User: A histidine beside a leucine, on a loop of a Rieske domain-containing protein, marks the site for this minibinder. How does the starting design sit there?

Target: MWVKVLDSAPKEGTMVKVTADDKNLFVTMNNGTLYAAENRCPHEDIELTLGCLKGNRVKCSLHGYSFDLVTGDSSEEDVDNMLTYPVKQENNEIYIEV

Starting binder: GYEELFEEFFELVVEKFEEELNDEDVRLLRRVLQDGDADALLELQDRLSEGAFEGVMYYIRGYMAADDEEEFAELVEEVRQ

Predicted structure:
């Protein structure tokens, strides 16, 4: 099910907190591509929007944990992956599939 | 070295927000930056106004993003200005 979450794409390099189907998610525009994921760090249980973007990864912890925006792959073997979600733009509006 | 650079960074950030940060907030900020203390970060979020927290977070994110001493030195130079 596709849920509208934003009227327009986030500014390049920013993360925007959104809610879809009672899930706390974020949308980001990184290097011209849209990504969406659960807004919760698997390790620290804090919101990823409190972190930063570096390359094609989101960093959530000052201990160097990061997650791939495409796959959700954690930088650490013993840390669970970030949950990613399909995202699209139609008629300027942003939708996430939940 | 890196320790001198860190102390300069920390002092500059604290000075920049001296009207918003009390002594306990400053201690929490040091734990966030030096120890990677996520609980201290959440406590700062609860204690500070939204505007103050957003301002401090800009510099915390800069610190998170610096992968080596050279990148960190660039951040410190930005804060000096």
């Amino acid at each position: 099910m596709w849920v509208k979450v934003l009227d327009s794409a986030p500014k390049e390099g920013t993360m925007v907190k959104v809610t879809a189907d009672d899930k706390n998610l974020f949308v980001t525009m990184n290097n011209g591509t849209l990504y969406a994921a659960e807004n919760r760090c698997p390790h620290e249980d804090i919101e990823l929007t409190l972190g930063c973007l570096k390359g094609n990864r989101v960093k959530c912890s000052l201990h160097g944990y990061s997650f791939d925006l495409v796959t959700g792959d954690s930088s650490e073997e013993d840390v669970d992956n970030m949950l990613t979600y399909p995202v699209k733009q139609e008629n300027n509006e942003i939708y996430i599939e939940v | 070295g890196y320790e001198e650079l860190f102390e300069e960074f920390f002092e500059l950030v604290v000075e920049k927000f001296e009207e918003e940060l009390n002594d306990e907030d400053v201690r929490l900020l040091r734990r966030v930056l030096q120890d990677g203390d996520a609980d201290a970060l959440l406590e700062l979020q609860d204690r500070l106004s939204e505007g103050a927290f957003e301002g401090v977070m800009y510099y915390i994110r800069g610190y998170m993003a610096a992968d080596d001493e050279e990148e960190f030195a660039e951040l410190v130079e930005e804060v000096r200005q």

Model: All structures and outcomes here come from a structure prediction model, with no binding measurements behind them. That histidine, target H63, shares a backbone hydrogen bond with D35 on binder helix 2. Helix 3 rests against target I46 and L50, while helix 4 runs along target T49 to C52 and reaches L62. Beyond it, two acidic binder residues face target K54 and K59.

User: The first candidate is A38G+F53Q. Binder A38, on helix 3, touches target I46, and F53, on helix 4, lies against target L50. What happens?

Model: It comes out far behind the start in the prediction, and the model cannot place it reliably. Both mutations remove nonpolar surface facing nonpolar target residues, which may be the cause.

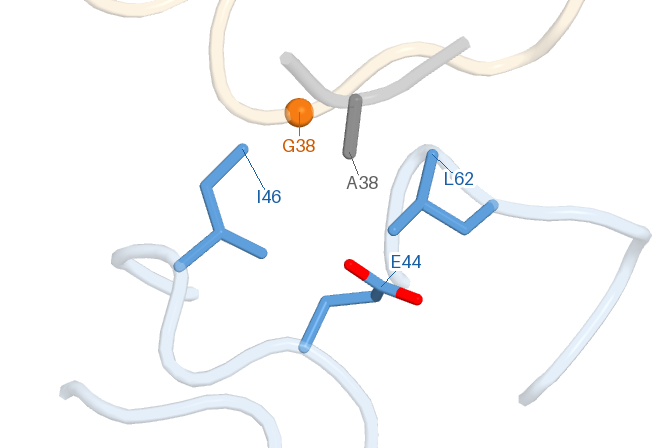
A38G near target E44, I46 and L62, with the old side chain gray, the new one orange and target residues blue. The close-ups each come from a single predicted structure, whose polar contacts are dashed; some don't hold up in repeat predictions, and the text doesn't count them.

User: What about G36V+F53I+A65E? Binder G36, in a loop, grazes target L62 and H63, F53 meets target L50, and A65, on helix 4, shares a backbone hydrogen bond with target K54.

Model: This is predicted to diminish binding sharply, leaving no dependable arrangement. Isoleucine may cover target L50 poorly, or valine may strain the loop, but the effects cannot be separated.

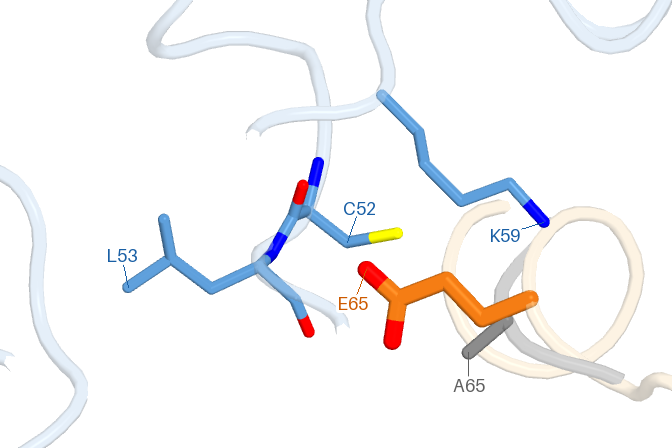
A65E, overlaid on the earlier design's pose, with target C52, L53 and K59.

User: And M57Y+A65Y? Both are on helix 4, where M57 touches target L50 and A65 has its backbone bond to target K54.

Model: By the model, this candidate is much less likely to bind, and its placement is uncertain. Two bulky rings may keep the helix from lying close to the target. The start remains the best design so far.

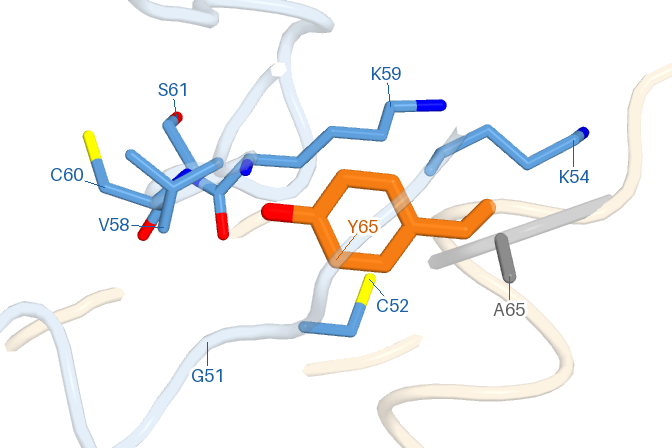
A65Y, overlaid on the earlier design's pose, with target G51, C52, K54 and K59.

User: Next is A38K+M64Q. Binder A38 touches target I46. M64, on helix 4, sits against target G51, C52 and L62, with a backbone bond to K59.

Model: The pair is predicted to boost binding greatly, giving a new best design so far. K38 hydrogen-bonds to the backbone of target E44 and leans on L62. Q64 keeps the K59 bond, nestles against target S61, H63 and G64, and bonds to the backbone of L62 and G64. Binder L41 also gains contact with target I46 and L62, and binder R61 adds a bond to the backbone of L50. Long polar side chains probably suit the exposed backbone of these loops, though neither mutation can be credited alone.

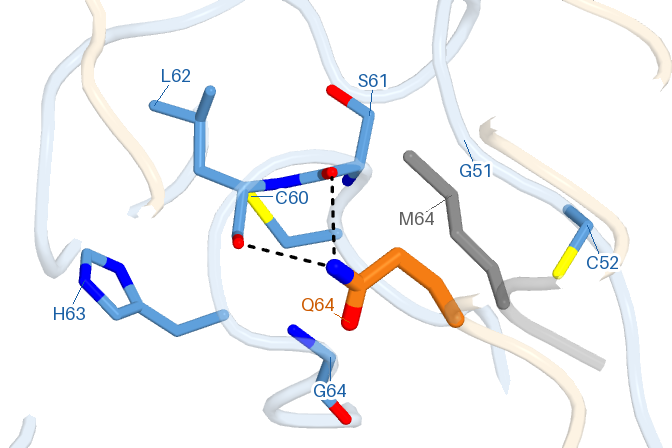
M64Q beside target G51, C52 and the stretch from C60 to G64.

User: Building on that, what does L41R+R61K+E71F do? L41, on helix 3, touches target I46 and L62. R61, on helix 4, bonds to the backbone of target T49, L50 and G51. E71, on helix 5, forms a salt bridge with target K54.

Model: It falls far behind in the prediction, with no trustworthy complex. Lysine offers fewer hydrogen-bond donors than arginine, phenylalanine cannot form a salt bridge, and R41 brings charge to a nonpolar patch. Any of these could contribute.

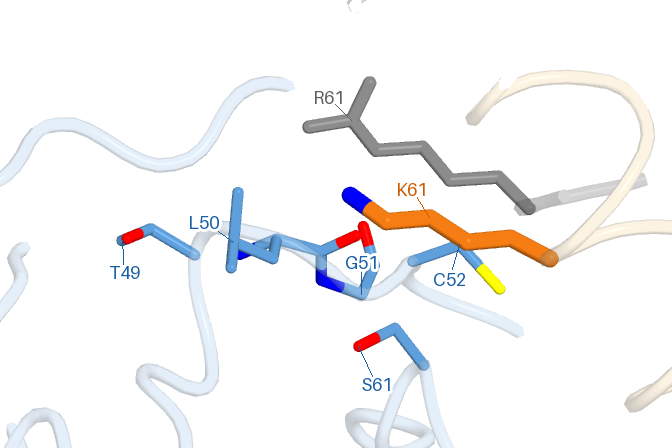
R61K, overlaid on the earlier design's pose, with target T49 to C52 and S61.

User: How about R61L+D67E? R61 has those backbone bonds, and binder D67, in a loop, forms salt bridges with target K54 and K59.

Model: Binding is predicted to diminish greatly, and the model settles on no clear position. Since glutamate keeps the negative charge, the likelier cause is leucine, whose side chain cannot hydrogen-bond.

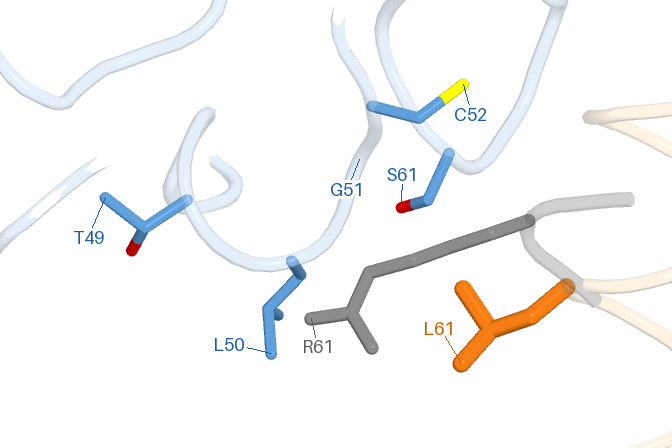
R61L with target T49 to C52 and S61.

User: Consider E11L+F17N+L41M. E11 and F17, on helix 1, make no consistent contact with the target, while L41 touches target I46 and L62.

Model: This comes out far ahead in the prediction, so all three join A38K+M64Q in the best design so far. M41 rests on target L62, binder K38 now also presses against target E44, and L11 and N17 stay out of steady contact. Flexible methionine may help K38 settle, but the contacts do not explain so large a gain, and the helix 1 mutations may contribute.

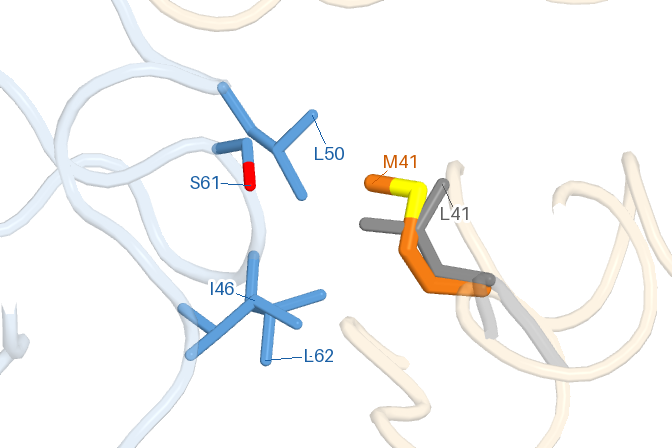
L41M among target I46, L50, S61 and L62.

User: From there, what of K38V+M41W+A65W? K38 engages target E44 and L62, M41 touches L62, and A65 has its backbone bond to target K54.

Model: The model rates it much less likely to bind. V38 still touches E44 and L62 but loses the hydrogen bond. W41 spreads over target I46, L50 and L62, and W65 meets target C52, K54 and K59. Despite some new contacts elsewhere, binder D35, L42 and F53 lose theirs, suggesting that the large rings shift the binder.

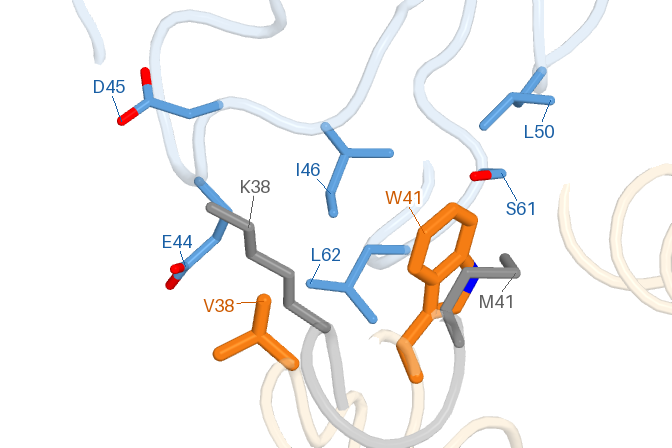
K38V+M41W with target E44, I46, L50 and L62.

User: And L42Y+Q64M? L42, on helix 3, touches target I46, and Q64 now bonds to the backbone of target S61, L62 and G64.

Model: It lands far behind in the prediction. Y42 keeps I46 and bonds to the backbone of target E47. M64 still lies against the loop and keeps the backbone bond to K59, but glutamine's side-chain bonds vanish, as does binder D35's bond to target H63. Nonpolar contact seems a poor substitute here, though tyrosine may share the blame.

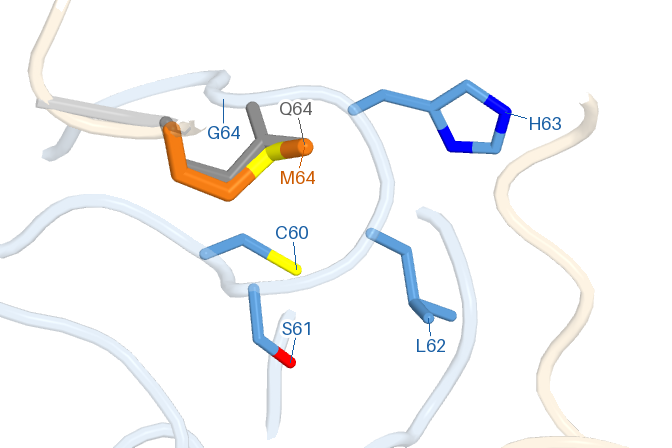
Q64M beside target C60 to G64.

User: What about G36E+K38N+A66W? Binder loop residues G36 and A66 only brush the target, at L62 and H63 and at K54 and K59 respectively. K38 bonds to target E44.

Model: These are predicted to diminish binding substantially. E36 touches target L62, N38 touches I46 and L62 without the E44 bond, and W66 still makes little contact. Binder Q64 gains contacts with target L50 and G51, while D35, M41 and L42 lose theirs. Asparagine may be too short to stand in for lysine.

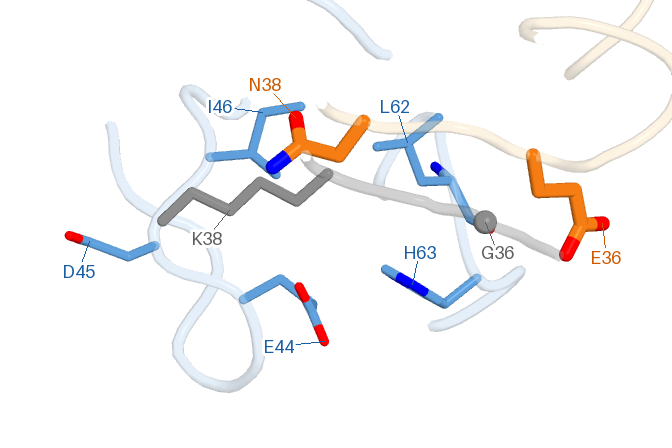
K38N+G36E with target E44, I46, L62 and H63.

User: How does M41L+G51A fare? M41 touches target L62, and the binder's own G51, on helix 4, has no regular target contact.

Model: It is less likely to bind, by the model. L41 touches target I46 and L62, and A51 makes no steady contact. This fits a preference for methionine at 41, but the contacts give no clear reason, and G51A could be responsible.

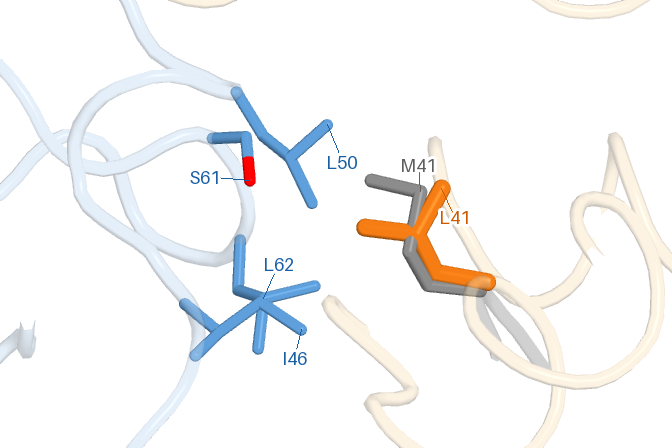
M41L among target I46, L50, S61 and L62.

User: Next is K38G+Q45E+M57F. K38 engages target E44 and L62, Q45, on helix 3, skims target L50, and M57 lies against L50.

Model: The prediction puts it far behind, without a reliable docking position. Glycine removes lysine's side-chain contacts and may loosen the helix, although the other mutations could also matter.

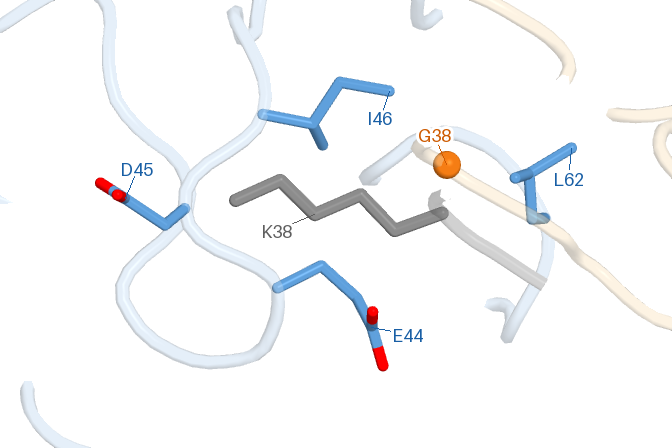
K38G near target E44, D45, I46 and L62.

User: And K38H+L42V? K38 bonds to the backbone of target E44, and L42 touches target I46.

Model: This candidate comes out behind in the prediction. H38 keeps the hydrogen bond and touches target E44, I46 and L62, while V42 hardly reaches I46. The shorter valine may account for the loss, with the preserved bond perhaps limiting it.

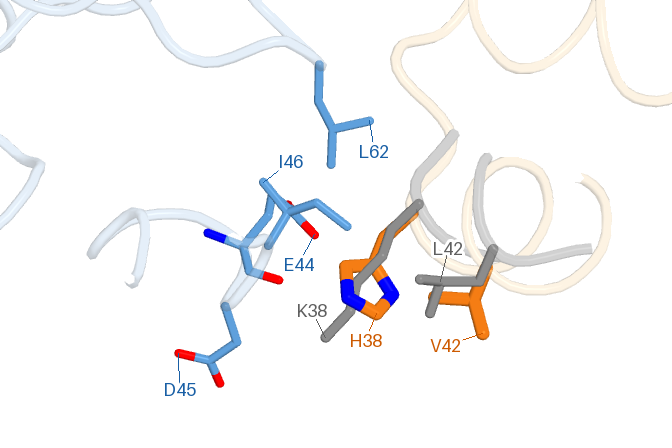
K38H+L42V with target E44, D45, I46 and L62.

User: What does D35H+D67Y do? D35 has the backbone bond to target H63, and D67 pairs with target K54 and K59.

Model: It is predicted to diminish binding markedly. H35 keeps the backbone bond. Y67 touches K54 but forms neither salt bridge, and binder Q64 loses some contact with target H63 and G64. The missing charge pairing is the likeliest explanation.

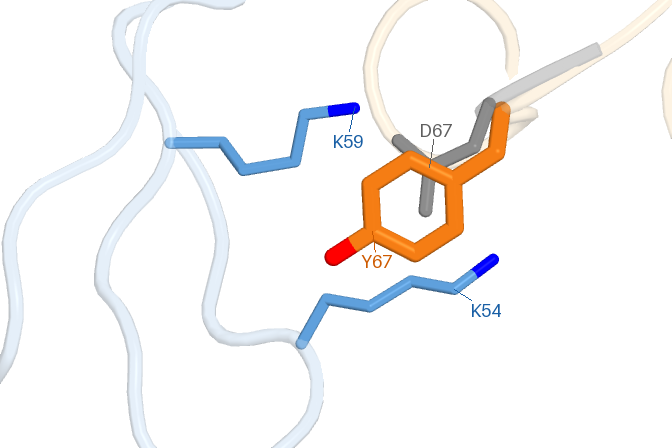
D67Y beside target K54 and K59.

User: How about Q45R+R61K+E71F? Q45 grazes target L50, R61 bonds to the backbone of target T49 to G51, and E71 pairs with target K54.

Model: The model finds it far less likely to bind and gives no firm placement. R61K+E71F has now fared badly with different partners, which points toward that pair without singling out either member.

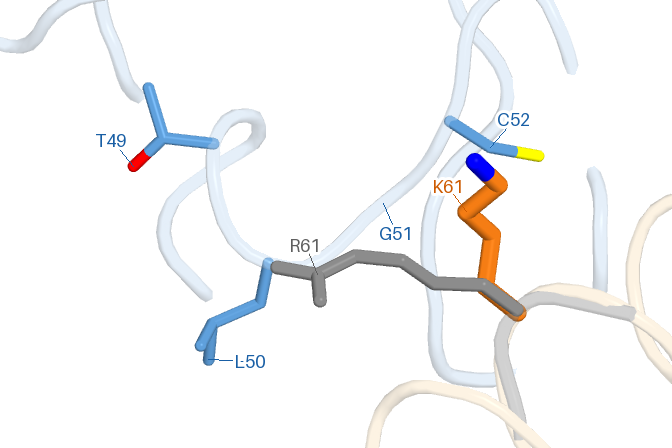
R61K, overlaid on the earlier design's pose, with target T49 to C52.

User: And M41L+L42Y+Q64M? M41 touches target L62, L42 touches target I46, and Q64 bonds to the target backbone around L62.

Model: It ends up far behind in the prediction. L41 makes only glancing contacts, Y42 reaches target I46, L50 and the backbone of E47, and M64 again lacks glutamine's side-chain bonds. Binder D35 loses target H63, and R61 loses target L50. The recurring L42Y+Q64M pair probably disturbs the hydrogen-bond network.

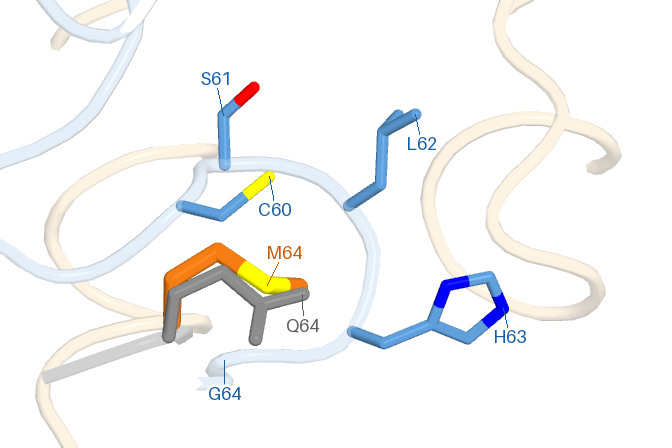
Q64M against target C60, S61, L62, H63 and G64.

User: What of G36Q+E71W? G36 brushes target L62 and H63, and E71 has its salt bridge to target K54.

Model: Binding is predicted to diminish steeply. Q36 lies against L62 and H63, but W71 has no steady contact. Although binder M41 gains contacts, D35, R61 and Q64 each lose hydrogen bonding. The lost salt bridge, crowding at position 36, or both may be responsible.

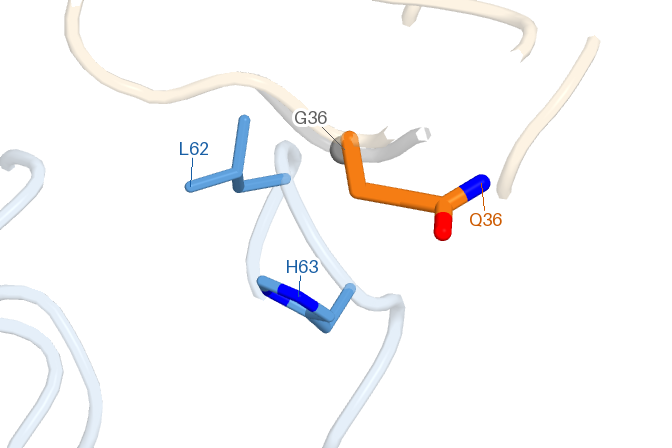
G36Q beside target L62 and H63.

User: Which design is best overall, and what does this target want?

Model: The best carries E11L+F17N+A38K+L41M+M64Q. It comes out far ahead of the start in the prediction, with a confidently modelled interface.

Final binder: GYEELFEEFFLLVVEKNEEELNDEDVRLLRRVLQDGDKDAMLELQDRLSEGAFEGVMYYIRGYQAADDEEEFAELVEEVRQ

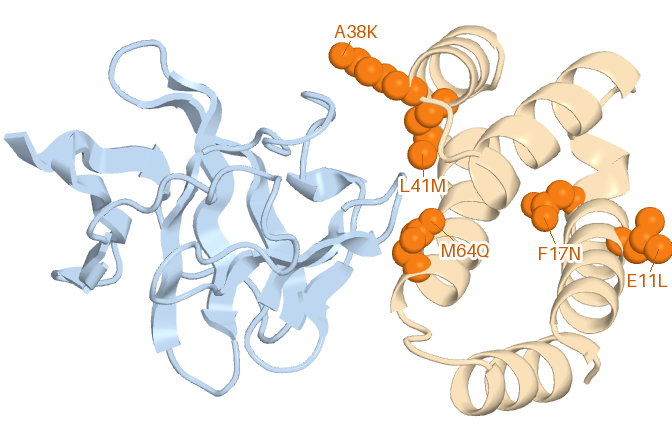
The whole final complex, with the target pale blue, the binder pale orange and side chains that differ from the start as orange spheres.

The predictions favor long polar side chains that reach the target's backbone: binder K38 to target E44, R61 to target T49 through G51, and Q64 to target S61, L62 and G64. Alongside these, they favor nonpolar cover, with binder M41 on target L62, L42 on I46, and F53 and M57 on L50. Acidic residues at binder positions 67 and 71 complement the target lysines K54 and K59, while binder D35 and A65 supply backbone bonds.

Because the mutations come in groups, each preference is an inference. The predictions argue against trading hydrogen bonds or salt bridges for nonpolar bulk, putting glycine at binder position 38, or enlarging binder G36 and A65. Added contact tends to fare badly when existing bonds are lost with it, particularly the one between binder D35 and target H63.